# A minibinder against a MoaD/ThiS family protein

The target is a MoaD/ThiS family protein from a Spirochaetaceae bacterium.

Target sequence: MTVKFFATLKLKLGVASVEVDAEPGLSVGQAIKRAEQSTGRSFWSEIFDQQGKTFPGGMVLLDGANIAHQNGVDTPVGDAETISVFPPAGGG

The site on the target includes strand residues M59, L61, S84 and F86, helical residues T8, K10 and L11, and loop residues F6, A7, G57, D63, G64, N66, P87 and A89. The binder is a helical protein of 63 residues that faces this surface with its first two helices.

Starting binder: GLLELTDEELEQLKDQAQDAKEDVKGDEELMRSAFVNIFESLAEQKGIPDFTEKDVDEFMKYL

A model of the two together, with the target as the first chain:
Amino acid sequence: MTVKFFATLKLKLGVASVEVDAEPGLSVGQAIKRAEQSTGRSFWSEIFDQQGKTFPGGMVLLDGANIAHQNGVDTPVGDAETISVFPPAGGG
Amino acid sequence: GLLELTDEELEQLKDQAQDAKEDVKGDEELMRSAFVNIFESLAEQKGIPDFTEKDVDEFMKYL
């Protein structure tokens, strides 16, 4: 499964995407943690608050569907091919 | 607005916007949210205030 990075996250990580191993029962949050391991960089706290919710201005899509409208980070990836990560704009 | 961006910055916005457009699969609300996210991130990076949803609408005409 592909985890895509957009905006400043793409620039920070220096890659547009990574491939991660995923099984249908894997959660989106777990898939993103696998992406952190693949890049060797931590970015979870830039995307999600302490309760696992995306910060305002950011979003995470699972095959084009916003996980905020599902189970958030606990949303199972199922047969999805792509997670797309849009970080919030940096603090001013 | 958009007129303050260089050609290279506009090309970066276009590339990311086109990639995001493919991911949202034609959902206009998600497409706007993705474009606003991309614009706001670039504005923050450059220190250019006052990008708005009007700027996003004008940018969508470039696509």

Every effect on binding described here is a prediction drawn from computed structures, with nothing measured. Each variant is built from, and compared with, the best design so far, called the reference. Residues belong to the binder unless marked as the target's.

## Q16H/D19A/L30E/N37Y

Q16H/D19A/L30E/N37Y appears to impair predicted binding. In the starting design, Q16 hydrogen-bonds to the backbone of target A7, D19 forms a salt bridge with target K4, and L30 rests on target L61. N37 lies against target F86 and bonds to the backbone of target G57 and P87. The variant cannot be placed reliably, so its contacts are unknown. A charge beside leucine or a bulky ring near backbone could each be costly.

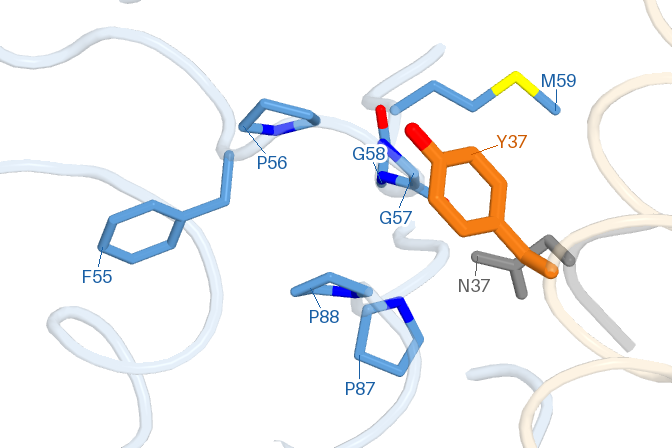
N37Y overlaid on the reference pose near target G57, M59 and P87, with the old side chain gray, the new one orange and target residues blue. Each close-up shows one of several predicted models, with close polar atoms joined by dashes; the text goes by what most predictions agree on, which may be fewer bonds.

## A20L/A34Y/E44N

The A20L/A34Y/E44N variant is expected to leave the binder less able to bind. In the reference, A20 sits against target F6 and F86, A34 against target F86, and E44 against target G90. No dependable arrangement emerges for the variant. Alanine lets a helix approach aromatic rings closely, and larger side chains may hold it away.

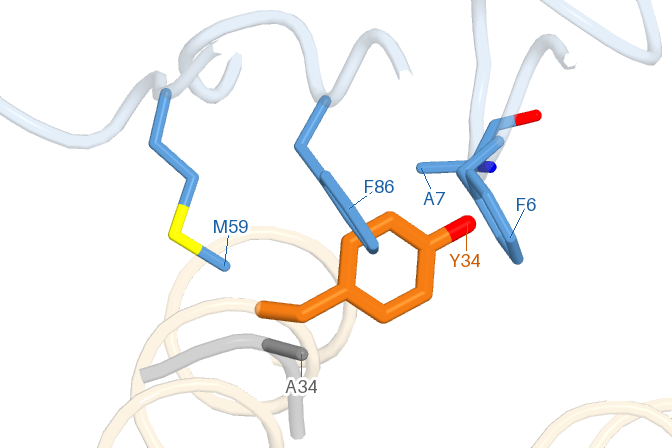
A34Y overlaid on the reference pose, with target F6, A7, M59 and F86.

## Q16E/D23A/N37S/S41A

If tested, Q16E/D23A/N37S/S41A is predicted to come out ahead of the reference, and it is carried forward. E16 keeps the backbone hydrogen bond to target A7 and adds contact with target F6. A23 also meets that ring, giving up the aspartate's bonds to target K4 and S84. S37 retains only the bond to target P87, while A41 reaches target T8 as well as A7.

Elsewhere, V24 gains contact with target L61, and D19 loses its salt bridge. Closer nonpolar packing plausibly outweighs the lost polar interactions, though no single substitution can be credited.

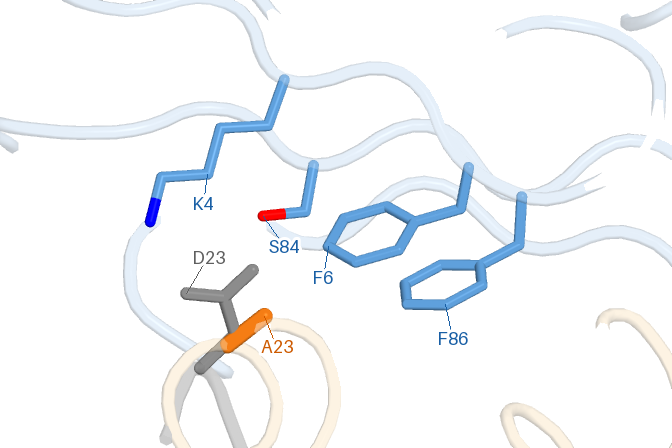
D23A beside target K4, F6, S84 and F86.

## V24T/S33T/E40A

With V24T/S33T/E40A, the modelled binder grips the target better, and this becomes the reference. The partners are unchanged: position 24 meets target L61, 33 meets target M59, and 40 meets target A89. The extra methyl of T33 and the loss of charge at 40 may suit these nonpolar neighbours, but the contacts alone do not explain the gain.

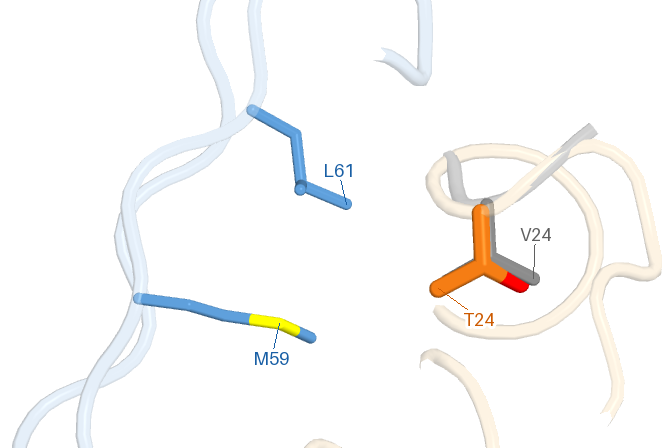
V24T with target M59 and L61.

## L30N/E44R/I48L

For L30N/E44R/I48L, computed binding is stronger than that of the reference, and all three substitutions are kept. L30 lies against target M59 and L61, whereas N30 keeps the methionine contact and hydrogen-bonds to the backbone of target G64. An amide may suit this border between strand and loop. Position 44 goes from grazing target T8 to grazing target G90 and G91, and position 48 makes no lasting contact either way.

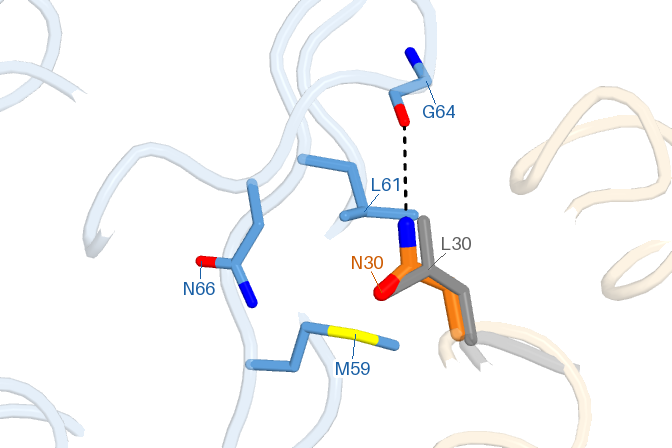
L30N among target M59, L61, G64 and N66.

## E16S/K25S

With the reference as baseline, E16S/K25S sharply lowers predicted affinity. S16 loses both the contact with target F6 and the bond to target A7, probably because serine is too short. K25 leans on target D63, while S25 only brushes target D63 and G64. Either shortening could contribute.

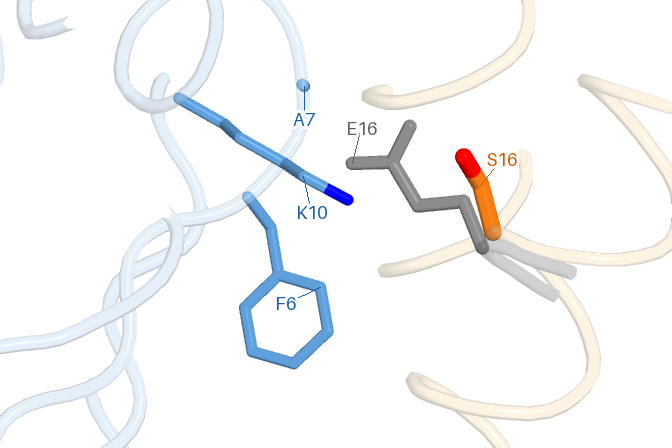
E16S near target F6, A7 and K10.

## N30L/R44Q

N30L/R44Q appears to have essentially no effect on predicted binding, so the reference stands. L30 trades the bond to target G64 for renewed contact with target L61, and Q44 skims target T8 in place of the target's terminal glycines. This suggests that the N30 hydrogen bond is dispensable, and cautions against crediting it with the earlier gain.

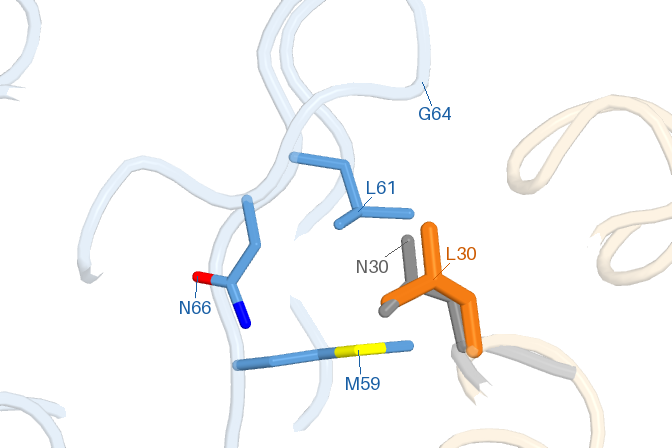
N30L with target M59, L61, G64 and N66.

## A20V/A23H/T24M

The A20V/A23H/T24M variant is predicted to leave the binder far less able to bind. In the reference, these helix 1 positions cover target F6, F86 and L61. All three side chains grow, and the modelling finds no convincing placement. Crowding along this face is a reasonable inference.

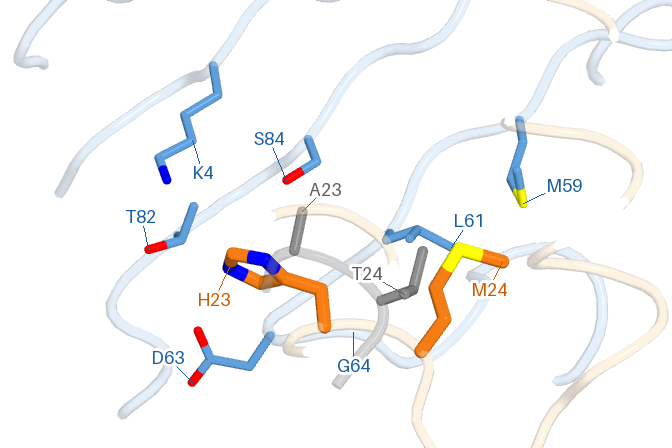
A23H and T24M near target K4, M59, L61 and S84.

## A20I/A34E

In a test, A20I/A34E would be expected to fall far behind the reference. Both new side chains still touch target F86, but position 20, E16 and D19 all lose target F6, and E16 loses its bond to target A7. Added bulk seems to lever helix 1 away, and a carboxylate is also a poor partner for a hydrophobic patch. Note that a substitution can cost contacts at unchanged positions.

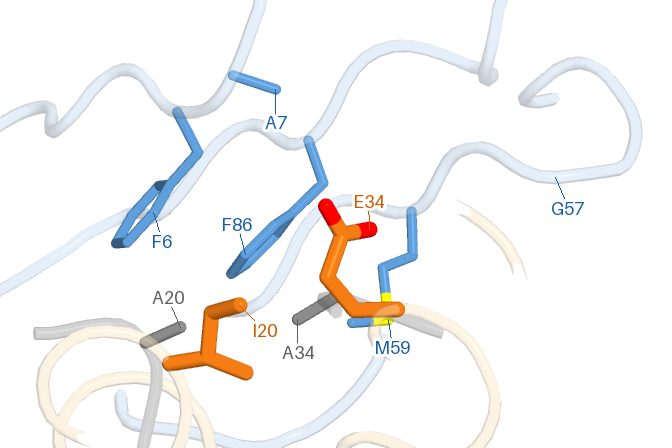
A34E and A20I with target F6, A7, M59 and F86.

## E16R/A20F/A34Q

With E16R/A20F/A34Q, the binder's predicted grip is much worse. The original residues engage target F6, A7 and F86, but how their replacements sit is unresolved. The variant reverses the charge at 16 and enlarges both alanines facing target F86, and these possible causes cannot be separated.

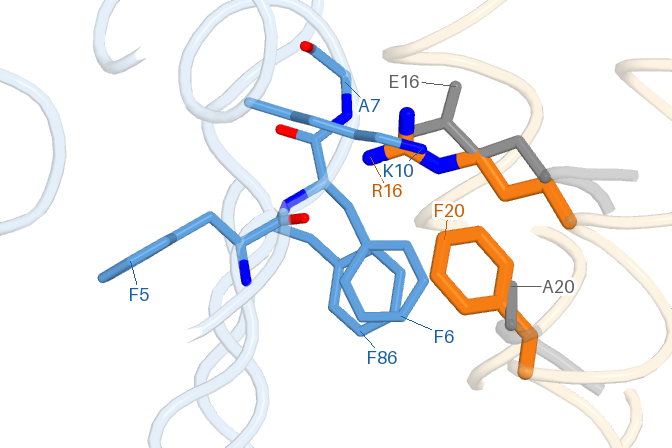
E16R and A20F overlaid on the reference pose near target F6, A7, K10 and F86.

## A20N/A23K/T33V

Computed binding of A20N/A23K/T33V is far weaker than that of the reference, and no trustworthy complex emerges. Larger, polar residues replace the alanines on target F6, which may crowd the ring and bury groups that prefer water. T33V, facing target M59, preserves shape and looks milder, but is not tested alone.

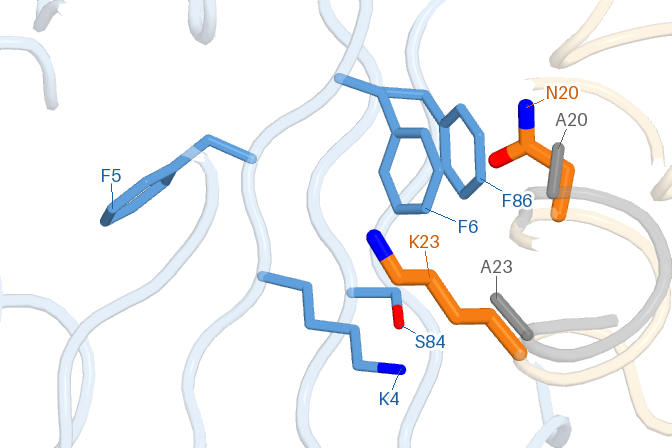
A23K and A20N overlaid on the reference pose near target K4, F6, S84 and F86.

## K25I/R44E/Q45Y

Relative to the reference, K25I/R44E/Q45Y lowers expected affinity. Position 25 shifts from target D63 to target G64, and position 44 stays peripheral. Y45 settles against target L11, which Q45 only grazes. Removing a lysine beside an aspartate may cost more than this added packing returns.

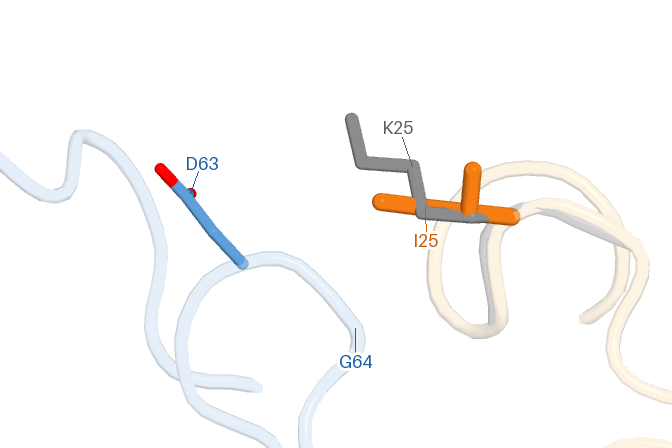
K25I beside target D63 and G64.

## E16R/K25F/A34R

E16R/K25F/A34R appears to impair modelled binding severely. It replaces the glutamate at target F6 and A7, the lysine at target D63 and an alanine at target F86. The variant's position is uncertain, but a long, charged arginine is unlikely to fit the space occupied by A34.

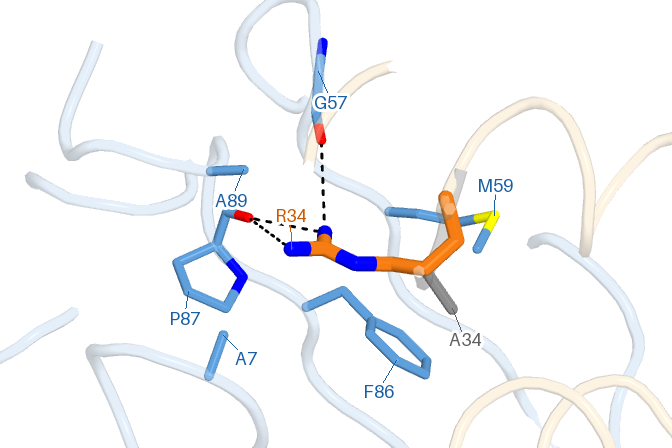
A34R among target A7, M59, F86 and P87.

## A20L/A40R/R44H

The A20L/A40R/R44H variant is expected to leave the binder much less able to bind. L20 keeps target F86 but loses target F6, as does E16. R40 still meets target A89, H44 has no persistent partner, and N30 gains target L61. As with A20I/A34E, a larger residue at 20 accompanies lost contact with target F6, suggesting a displaced helix.

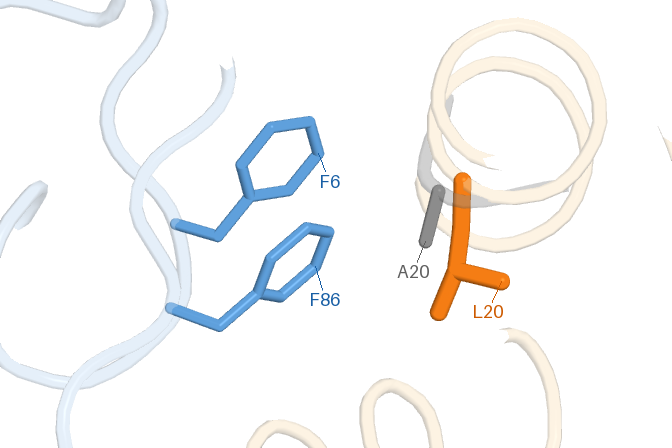
A20L with target F6 and F86.

## F39M/F59M

If tested, F39M/F59M is predicted to finish ahead of the reference, and both substitutions are kept. Binder positions 39, in helix 2, and 59, in helix 3, make no sustained target contact before or after, so the interface does not explain the result. Flexible methionines might adjust how the binder's own helices fit together.

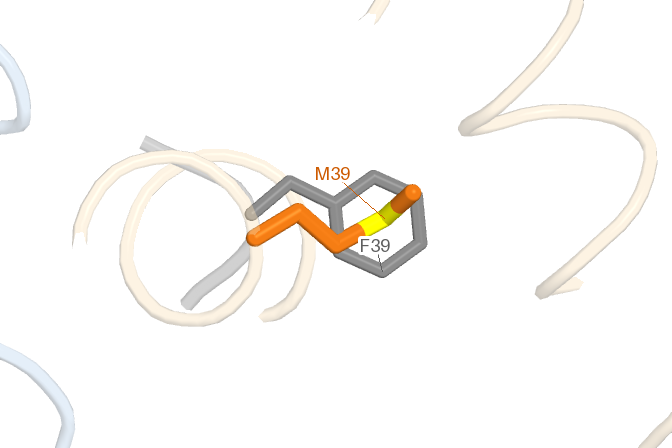
F39M, with no target residue near enough to be drawn.

## V36K/E53D

With V36K/E53D, the modelled binder grips the target about as well as before, and the reference is retained. Position 36 only brushes target A89 as either valine or lysine, and position 53 stays out of regular contact. Such marginal positions plausibly tolerate change.

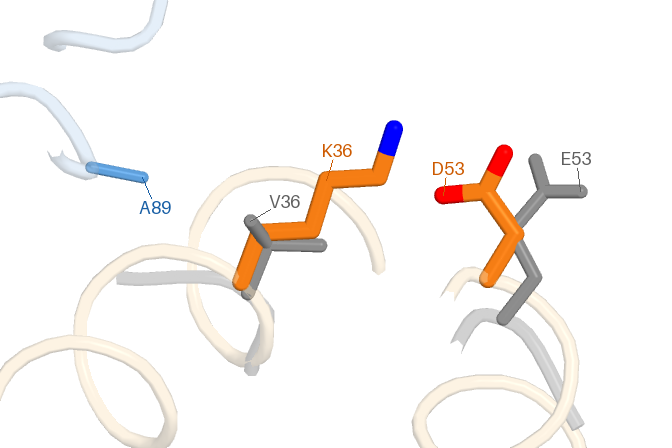
V36K and E53D, with target A89.

## The final design

The best design is the F39M/F59M variant, predicted to bind far better than the start. In full, it carries Q16E/D23A/V24T/L30N/S33T/N37S/F39M/E40A/S41A/E44R/I48L/F59M.

Final binder: GLLELTDEELEQLKDEAQDAKEATKGDEENMRTAFVSIMAALARQKGLPDFTEKDVDEMMKYL

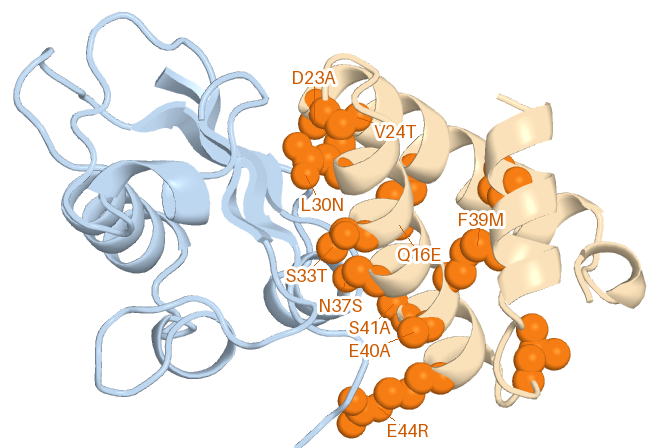
The final complex, with the target pale blue, the binder pale orange and side chains that differ from the start as orange spheres.

## What this target wants from a binder

The predictions favor small, nonpolar side chains over target F6 and F86, supplied by A20, A23 and A34. Alanine also serves at 40, against target A89, and at 41, against target A7 and T8. Around this patch, the favored design hydrogen-bonds to target backbone through a long glutamate at 16 and a short serine at 37.

T24, N30 and T33 cover target L61 and M59 with modestly sized side chains, though leucine seems acceptable at 30. K25 lies on target D63, and Q45 on target L11. Positions 36, 44 and 53 look permissive, while the methionine pair at 39 and 59 helps from outside the interface.

Above all, the predictions argue against bulk at 20 and 34: every variant enlarging either fares worse. So does every variant that replaces E16 or K25. Because these substitutions always come in combination, the evidence lies in the recurring pattern.